# Nanobody design review: the S1 motif domain of Rrp4

The target was the S1 motif domain of exosome complex component Rrp4 from Thermofilum pendens.

Target sequence: GHIVVGKVVDIGFTSWEVDINSPYVAVLPVSEVTSRPVTISRNELSRILDVGDLILAKIVSFDLSKDPVLTIK

Starting nanobody, numbered sequentially along the chain: EVQLVESGGGLVQPGGSLRLSCAASGFTVSTSNMAWFRQAPGKEREFVAESYPSDPIYYGASVVGRFTMSRDDSKNTVYLQMNSLRAEDTAVYYCAARVRVSPRRRRSYWGQGTLVTVSS

Predicted starting complex, target first:
Amino acid sequence: GHIVVGKVVDIGFTSWEVDINSPYVAVLPVSEVTSRPVTISRNELSRILDVGDLILAKIVSFDLSKDPVLTIK
Amino acid sequence: EVQLVESGGGLVQPGGSLRLSCAASGFTVSTSNMAWFRQAPGKEREFVAESYPSDPIYYGASVVGRFTMSRDDSKNTVYLQMNSLRAEDTAVYYCAARVRVSPRRRRSYWGQGTLVTVSS
Repeated sequence: GHIVVGKVVDIGFTSWEVDINSPYVAVLPVSEVTSRPVTISRNELSRILDVGDLILAKIVSFDLSKDPVLTIK
Repeated sequence: EVQLVESGGGLVQPGGSLRLSCAASGFTVSTSNMAWFRQAPGKEREFVAESYPSDPIYYGASVVGRFTMSRDDSKNTVYLQMNSLRAEDTAVYYCAARVRVSPRRRRSYWGQGTLVTVSS
């Protein structure tokens, strides 16, 4: 997969939404960030990565809505 | 207007099963992230399951192996099959959606909830 630099622009239910300079915002699922148990809430997700944070990630797939799916593992 | 309407809640004995439905309107389920959450009295809302359009379904640790989420794209509906129910599963269950409102923006929408009571 391709390595990209992205900026966190929003927080979903169990994922971060990341701008990678693409037509559609990418999705970074919590399972692709850590294998440790995480309490799923906006507050807990924002403690790991918050809106405005820059990340280095790899594109691992695309879903049917054309959103890139990322990993930092 | 985006709407999510849960149904199928009720009273069930421990060890029993119940199937929840979430009928969606105003957006397309097949291209949205759909989720189930639950909230027991006096507790924080807890993640139950999330389905991405083309990815595996993710389950919360407390329900994995017992609950199965599914989609019926032709009916614009998602389901939660709950098996081997326990008293600790008693909660209001909420359907939720992360809906694309523009190419670069999504918004979260929530249903009103359906009560599940697990009690003998």

None of these binders was made or assayed; all structures and binding effects are predictions.

## 1. Pro53Thr

Binder Pro53, in CDR2, had no consistent target contact. Threonine was expected to leave affinity unchanged. It found no steady partner either, and the starting nanobody remained the working design.

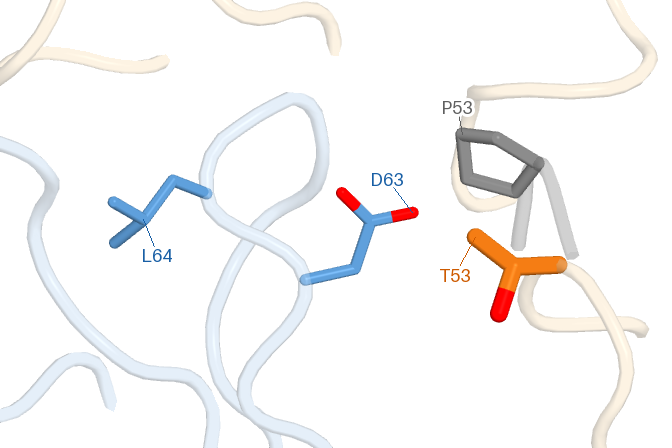
Pro53Thr with target Asp63 and Leu64, showing the old side chain in gray, the new in orange and target residues in blue. Throughout, dashed lines are the polar contacts of just the one model drawn; only those that persist from model to model count as bonds in the text.

## 2. Ala96Trp

Ala96 of CDR3 lay against target Phe13. Tryptophan was expected to reduce affinity sharply. No reliable complex emerged, probably because the bulky indole took the space that Phe13 needed.

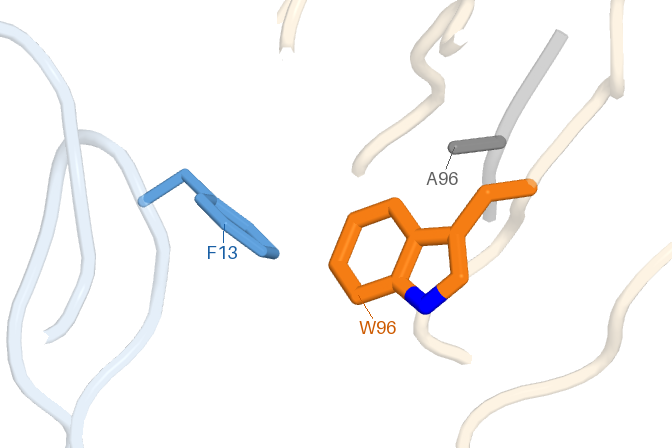
Ala96Trp with target Phe13.

## 3. Arg104Leu

In CDR3, Arg104 formed a salt bridge with target Asp19 and hydrogen-bonded to the backbone of target Ser22. Predicted affinity held steady with leucine. Its new contact with target Tyr24 may have offset the lost polar bonds, but it was not adopted.

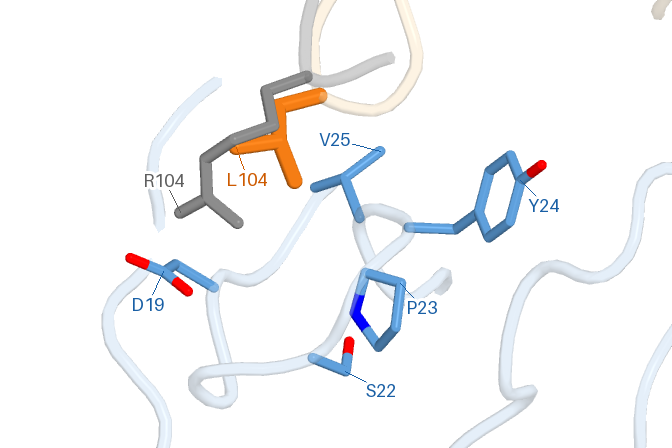
Arg104Leu with target Asp19, Ser22 and Tyr24.

## 4. Glu50Gln and Tyr52Glu

In CDR2, Glu50 touched target Phe13 and hydrogen-bonded to Thr14, while binder Tyr52 bonded to target Thr14 and Ser15. Together the mutations were expected to make little difference to affinity. Gln50 kept a bond to target Thr14, perhaps enough to secure the loop, while Glu52 only grazed target Val27.

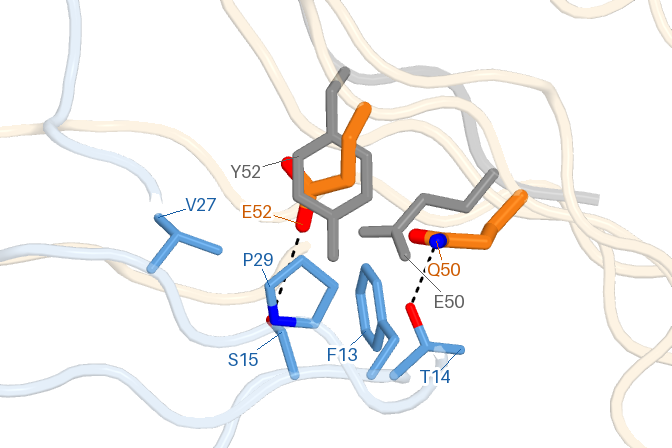
Glu50Gln and Tyr52Glu with target Phe13, Thr14, Ser15 and Val27.

## 5. Ala97Val and Arg98Gly

Within CDR3, Ala97 brushed target Phe13, and Arg98 lay over target Gly12 and Phe13 while forming salt bridges with Asp10 and Glu17. A large reduction in affinity was expected. The nanobody could not be placed reliably. Losing arginine's charge and packing was a plausible cause, although the valine may have contributed.

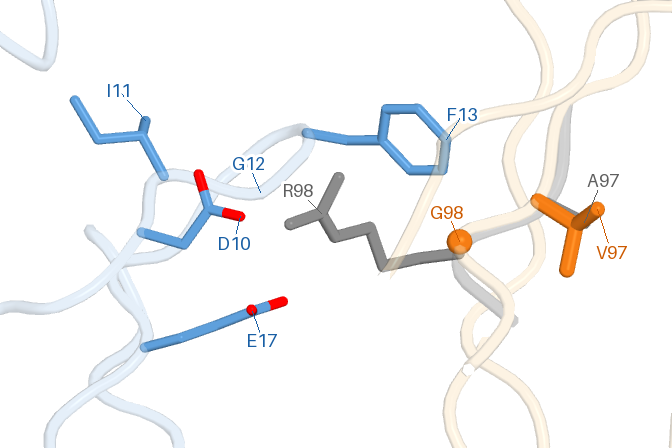
Ala97Val and Arg98Gly overlaid on the earlier complex, with target Asp10, Phe13 and Glu17.

## 6. Asp55Asn and Pro103Tyr

Asp55 of CDR2 had no steady partner, and Pro103 of CDR3 skimmed target Pro23, Tyr24 and Val25. Expected affinity stayed about level. Asn55 remained unengaged, while Tyr103 rested on target Pro23, apparently adding little.

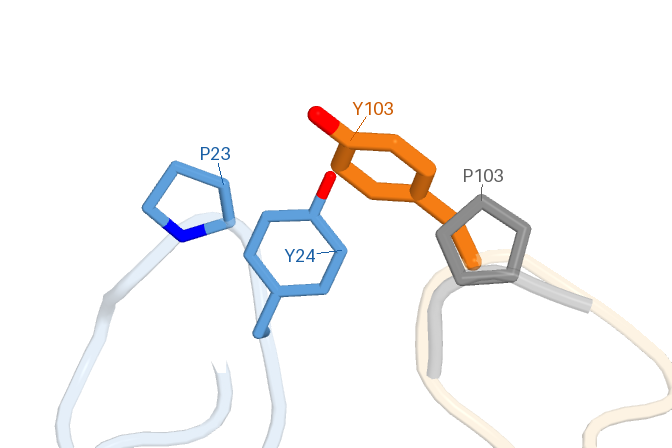
Pro103Tyr with target Pro23 and Tyr24.

## 7. Arg104Lys

This variant replaced the CDR3 arginine that bonded to target Asp19 and Ser22. No appreciable affinity change was predicted. Lysine lost both bonds and only brushed target Ser22, Pro23 and Val25, suggesting that those bonds were dispensable.

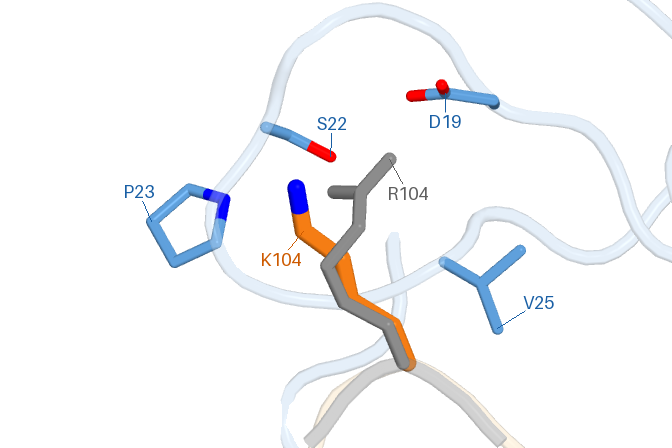
Arg104Lys with target Asp19, Ser22, Pro23 and Val25.

## 8. Ser108Ala

Ser108 of CDR3 touched target Phe13. Alanine was expected to preserve affinity. The contact disappeared, and binder Arg106 gained a hydrogen bond to target Ser65. Perhaps the serine mattered little, or the new bond compensated.

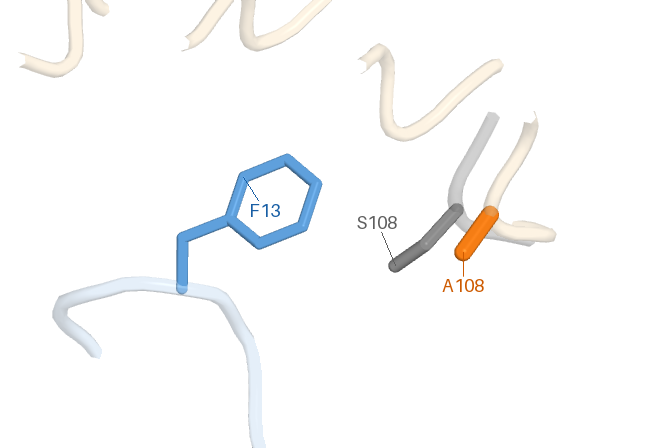
Ser108Ala with target Phe13.

## 9. Pro56Tyr

Pro56, in CDR2, made no lasting target contact. Tyrosine was expected to enhance affinity greatly, and it entered the working design. It lay against target Ser31 and hydrogen-bonded to it, while binder Tyr58 gained contact with target Thr14. This broader footprint probably outweighed two losses: binder Glu50's packing against target Thr14 and binder Tyr52's bond to target Ser15.

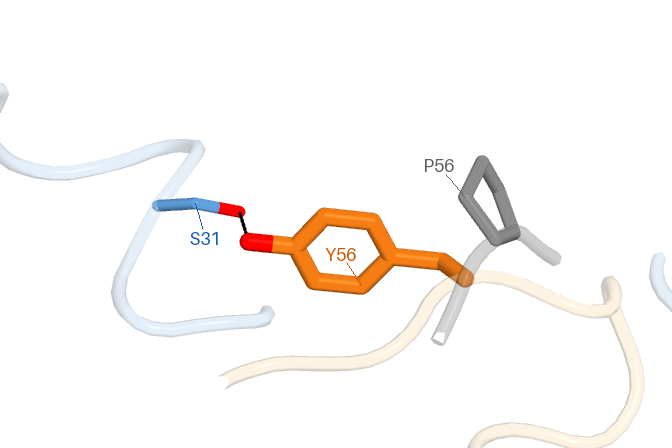
Pro56Tyr with target Ser31.

## 10. Pro103Gly

Pro103 of CDR3 now rested on target Tyr24. With glycine, predicted affinity was about the same. Only a glancing contact with target Pro23 remained, so the proline ring appeared inessential.

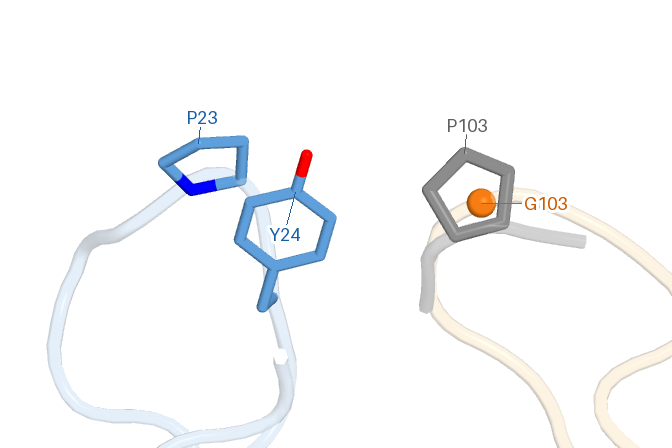
Pro103Gly with target Pro23 and Tyr24.

## 11. Pro53Gln and Arg98Val

Binder Pro53 grazed target Asp63, Leu64 and Ser65, while binder Arg98 paired with target Asp10 and Glu17 and touched Phe13. These mutations were expected to reduce affinity substantially. Val98 still met target Phe13 but formed no salt bridges. That loss likely outweighed the new contacts of Gln53 with target Lys66 and the Asp67 backbone, and of binder Tyr56 with target Val69.

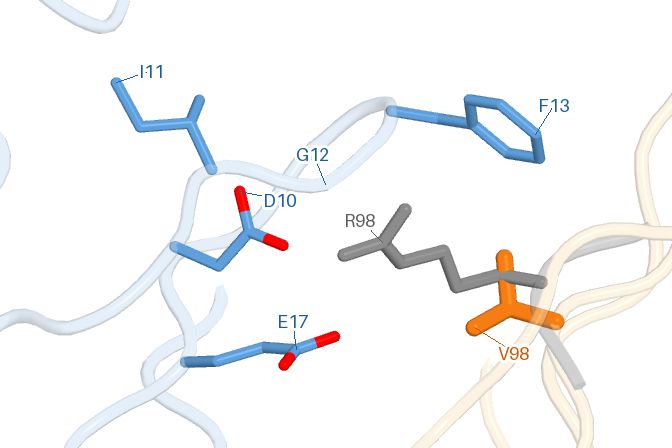
Arg98Val with target Asp10, Phe13 and Glu17.

## 12. Glu50Asp and Pro53Thr

Binder Glu50 touched target Phe13 and bonded to both backbone and side chain of Thr14; binder Pro53 skimmed target Asp63 through Ser65. The pair was expected to reduce affinity. Asp50 kept a bond to target Thr14 but lost the backbone bond and Phe13. Binder Tyr52 also left target Thr14 and Pro29 for Asp67. Aspartate may have been too short to sustain the network, though it was not tried alone.

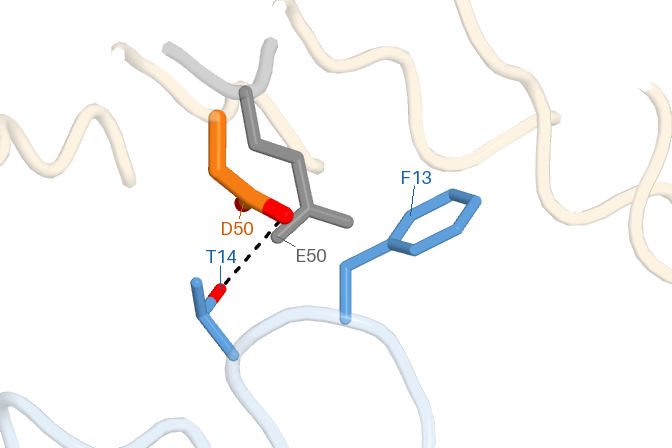
Glu50Asp with target Phe13 and Thr14.

## 13. Arg100His and Arg104Leu

In CDR3, Arg100 touched target Tyr24 and formed a salt bridge with Asp67, while binder Arg104 engaged target Asp19, Ser22 and Val25. The combination was expected to enhance affinity, and both mutations were carried forward. His100 hydrogen-bonded to target Asp67, Leu104 covered target Tyr24, and binder Thr31 reached target Leu64. Thinning a crowded cluster of arginines may have helped. Leucine alone had been neutral in an earlier background, pointing to histidine or the pairing.

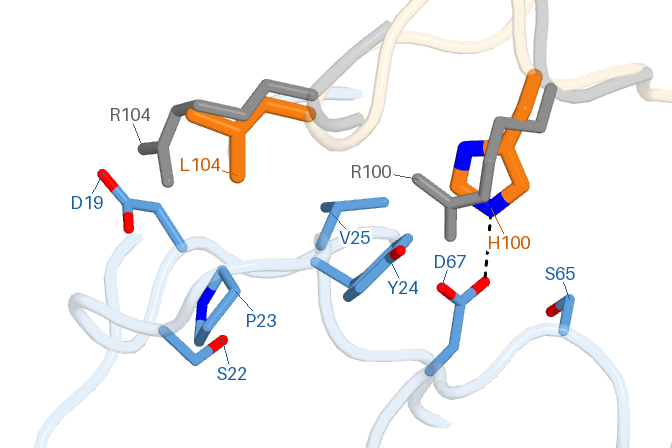
Arg100His and Arg104Leu with target Asp19, Tyr24 and Asp67.

## 14. Pro53Leu and Arg98Tyr

Binder Pro53 now contacted target Asp63, and binder Arg98 still bridged target Asp10 and Glu17. Predicted affinity fell steeply. No dependable binding arrangement was found. Glycine, valine and tyrosine at binder position 98 had each accompanied a large loss, suggesting a need for arginine's charge and reach, although each came with another mutation.

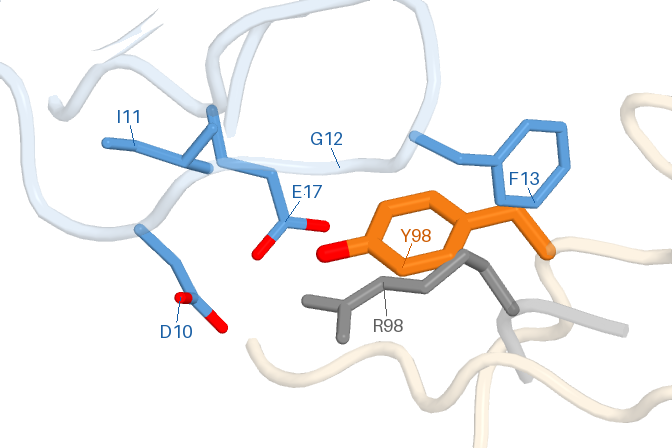
Arg98Tyr with target Asp10, Phe13 and Glu17.

## 15. Pro53Thr and Leu104Arg

Binder Pro53 and Leu104 lay against target Asp63 and Tyr24, respectively. Mutating both left expected affinity similar, so the working design stood. Arg104 regained its bonds to target Asp19 and Ser22, and Thr53 brushed target Val69. Binder Tyr56 picked up target Pro29 and Glu32, while binder Thr31 and Tyr52 lost contacts. Gains and losses may have cancelled.

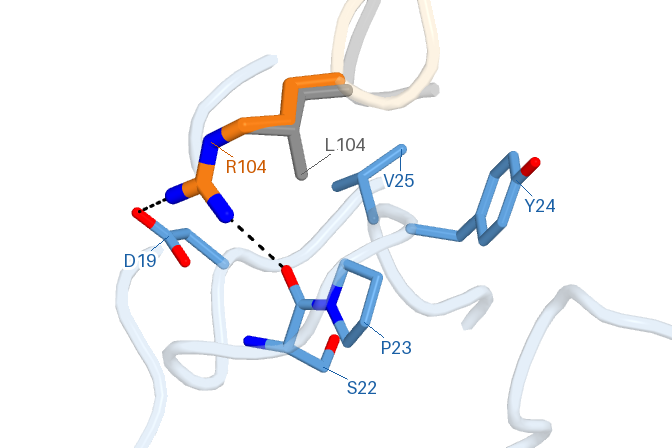
Leu104Arg with target Asp19, Ser22 and Tyr24.

## 16. Leu104Ile

The CDR3 leucine beside target Tyr24 was exchanged for its beta-branched isomer. This was expected neither to enhance nor to reduce affinity. Isoleucine merely skimmed target Ser22, Pro23 and Val25, again suggesting a tolerant position.

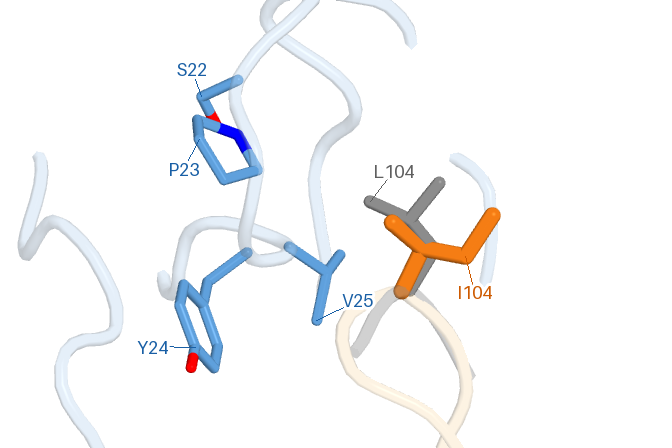
Leu104Ile with target Ser22 through Val25.

## 17. Asn33Leu and Pro53Thr

Asn33 of CDR1 grazed target Phe13, and binder Pro53 contacted target Asp63. Enhanced affinity was expected, and both mutations joined the working design. Leu33 settled against target Val27, Thr53 brushed target Val69, and binder Tyr56 shifted its packing from target Ser31 to Pro29 and Glu32, also bonding to the latter. Binder Thr31 and Tyr52 lost contact with target Leu64 and Ser15, respectively. Variant 15 had shown a similar shift without benefit, so the hydrophobic Leu33 contact was a plausible explanation, though never isolated.

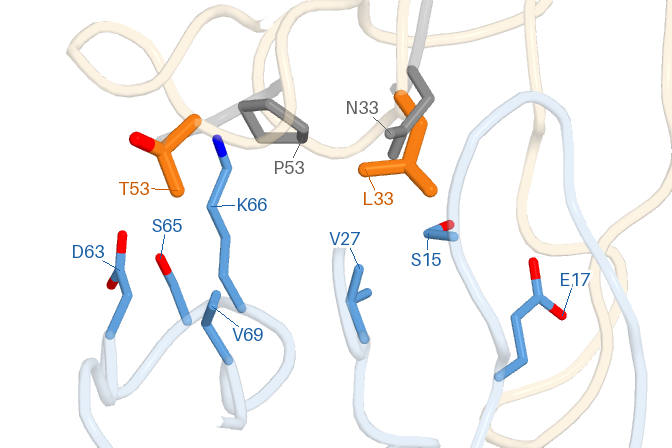
Asn33Leu and Pro53Thr with target Val27, Asp63 and Val69.

## The final design

The best design combined Asn33Leu, Pro53Thr, Pro56Tyr, Arg100His and Arg104Leu. Its interface was modelled confidently, and its predicted affinity was far above that of the start.

Final sequence: EVQLVESGGGLVQPGGSLRLSCAASGFTVSTSLMAWFRQAPGKEREFVAESYTSDYIYYGASVVGRFTMSRDDSKNTVYLQMNSLRAEDTAVYYCAARVHVSPLRRRSYWGQGTLVTVSS

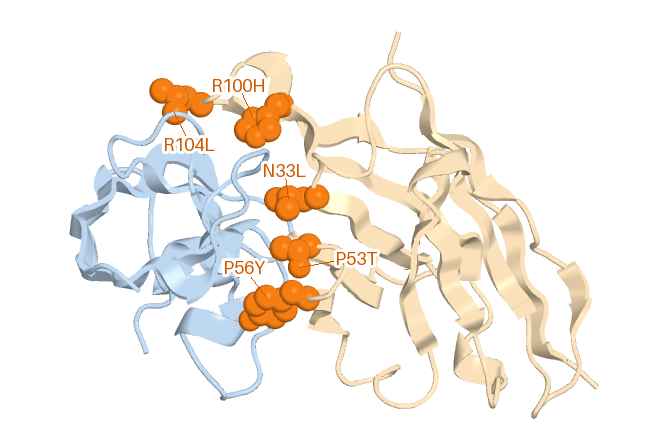
The final complex, with the target pale blue, the binder pale orange and mutated side chains as orange spheres.

## What this target wants from a binder

The predictions favored a pocket for target Phe13, lined by binder Ala35, Phe37, Ala96 and Trp110, with position 96 kept small. Beside it, they favored binder Arg98 spanning target Asp10 and Glu17, and a long polar side chain at binder position 50 bonding to target Thr14. Binder Arg106 paired with target Glu17 and Asp67 but was never varied.

The clearest predicted gain came from tyrosine at binder position 56, reaching the target helix around Ser31. Smaller gains came from paired mutations that included a hydrophobic Leu33 facing target Val27 and a hydrogen-bonding His100 facing target Asp67. Binder positions 103 and 104 accepted varied side chains.

The predictions argued against bulk at binder position 96 and, on the evidence of double mutants, against an uncharged residue at 98 or a shortened one at 50.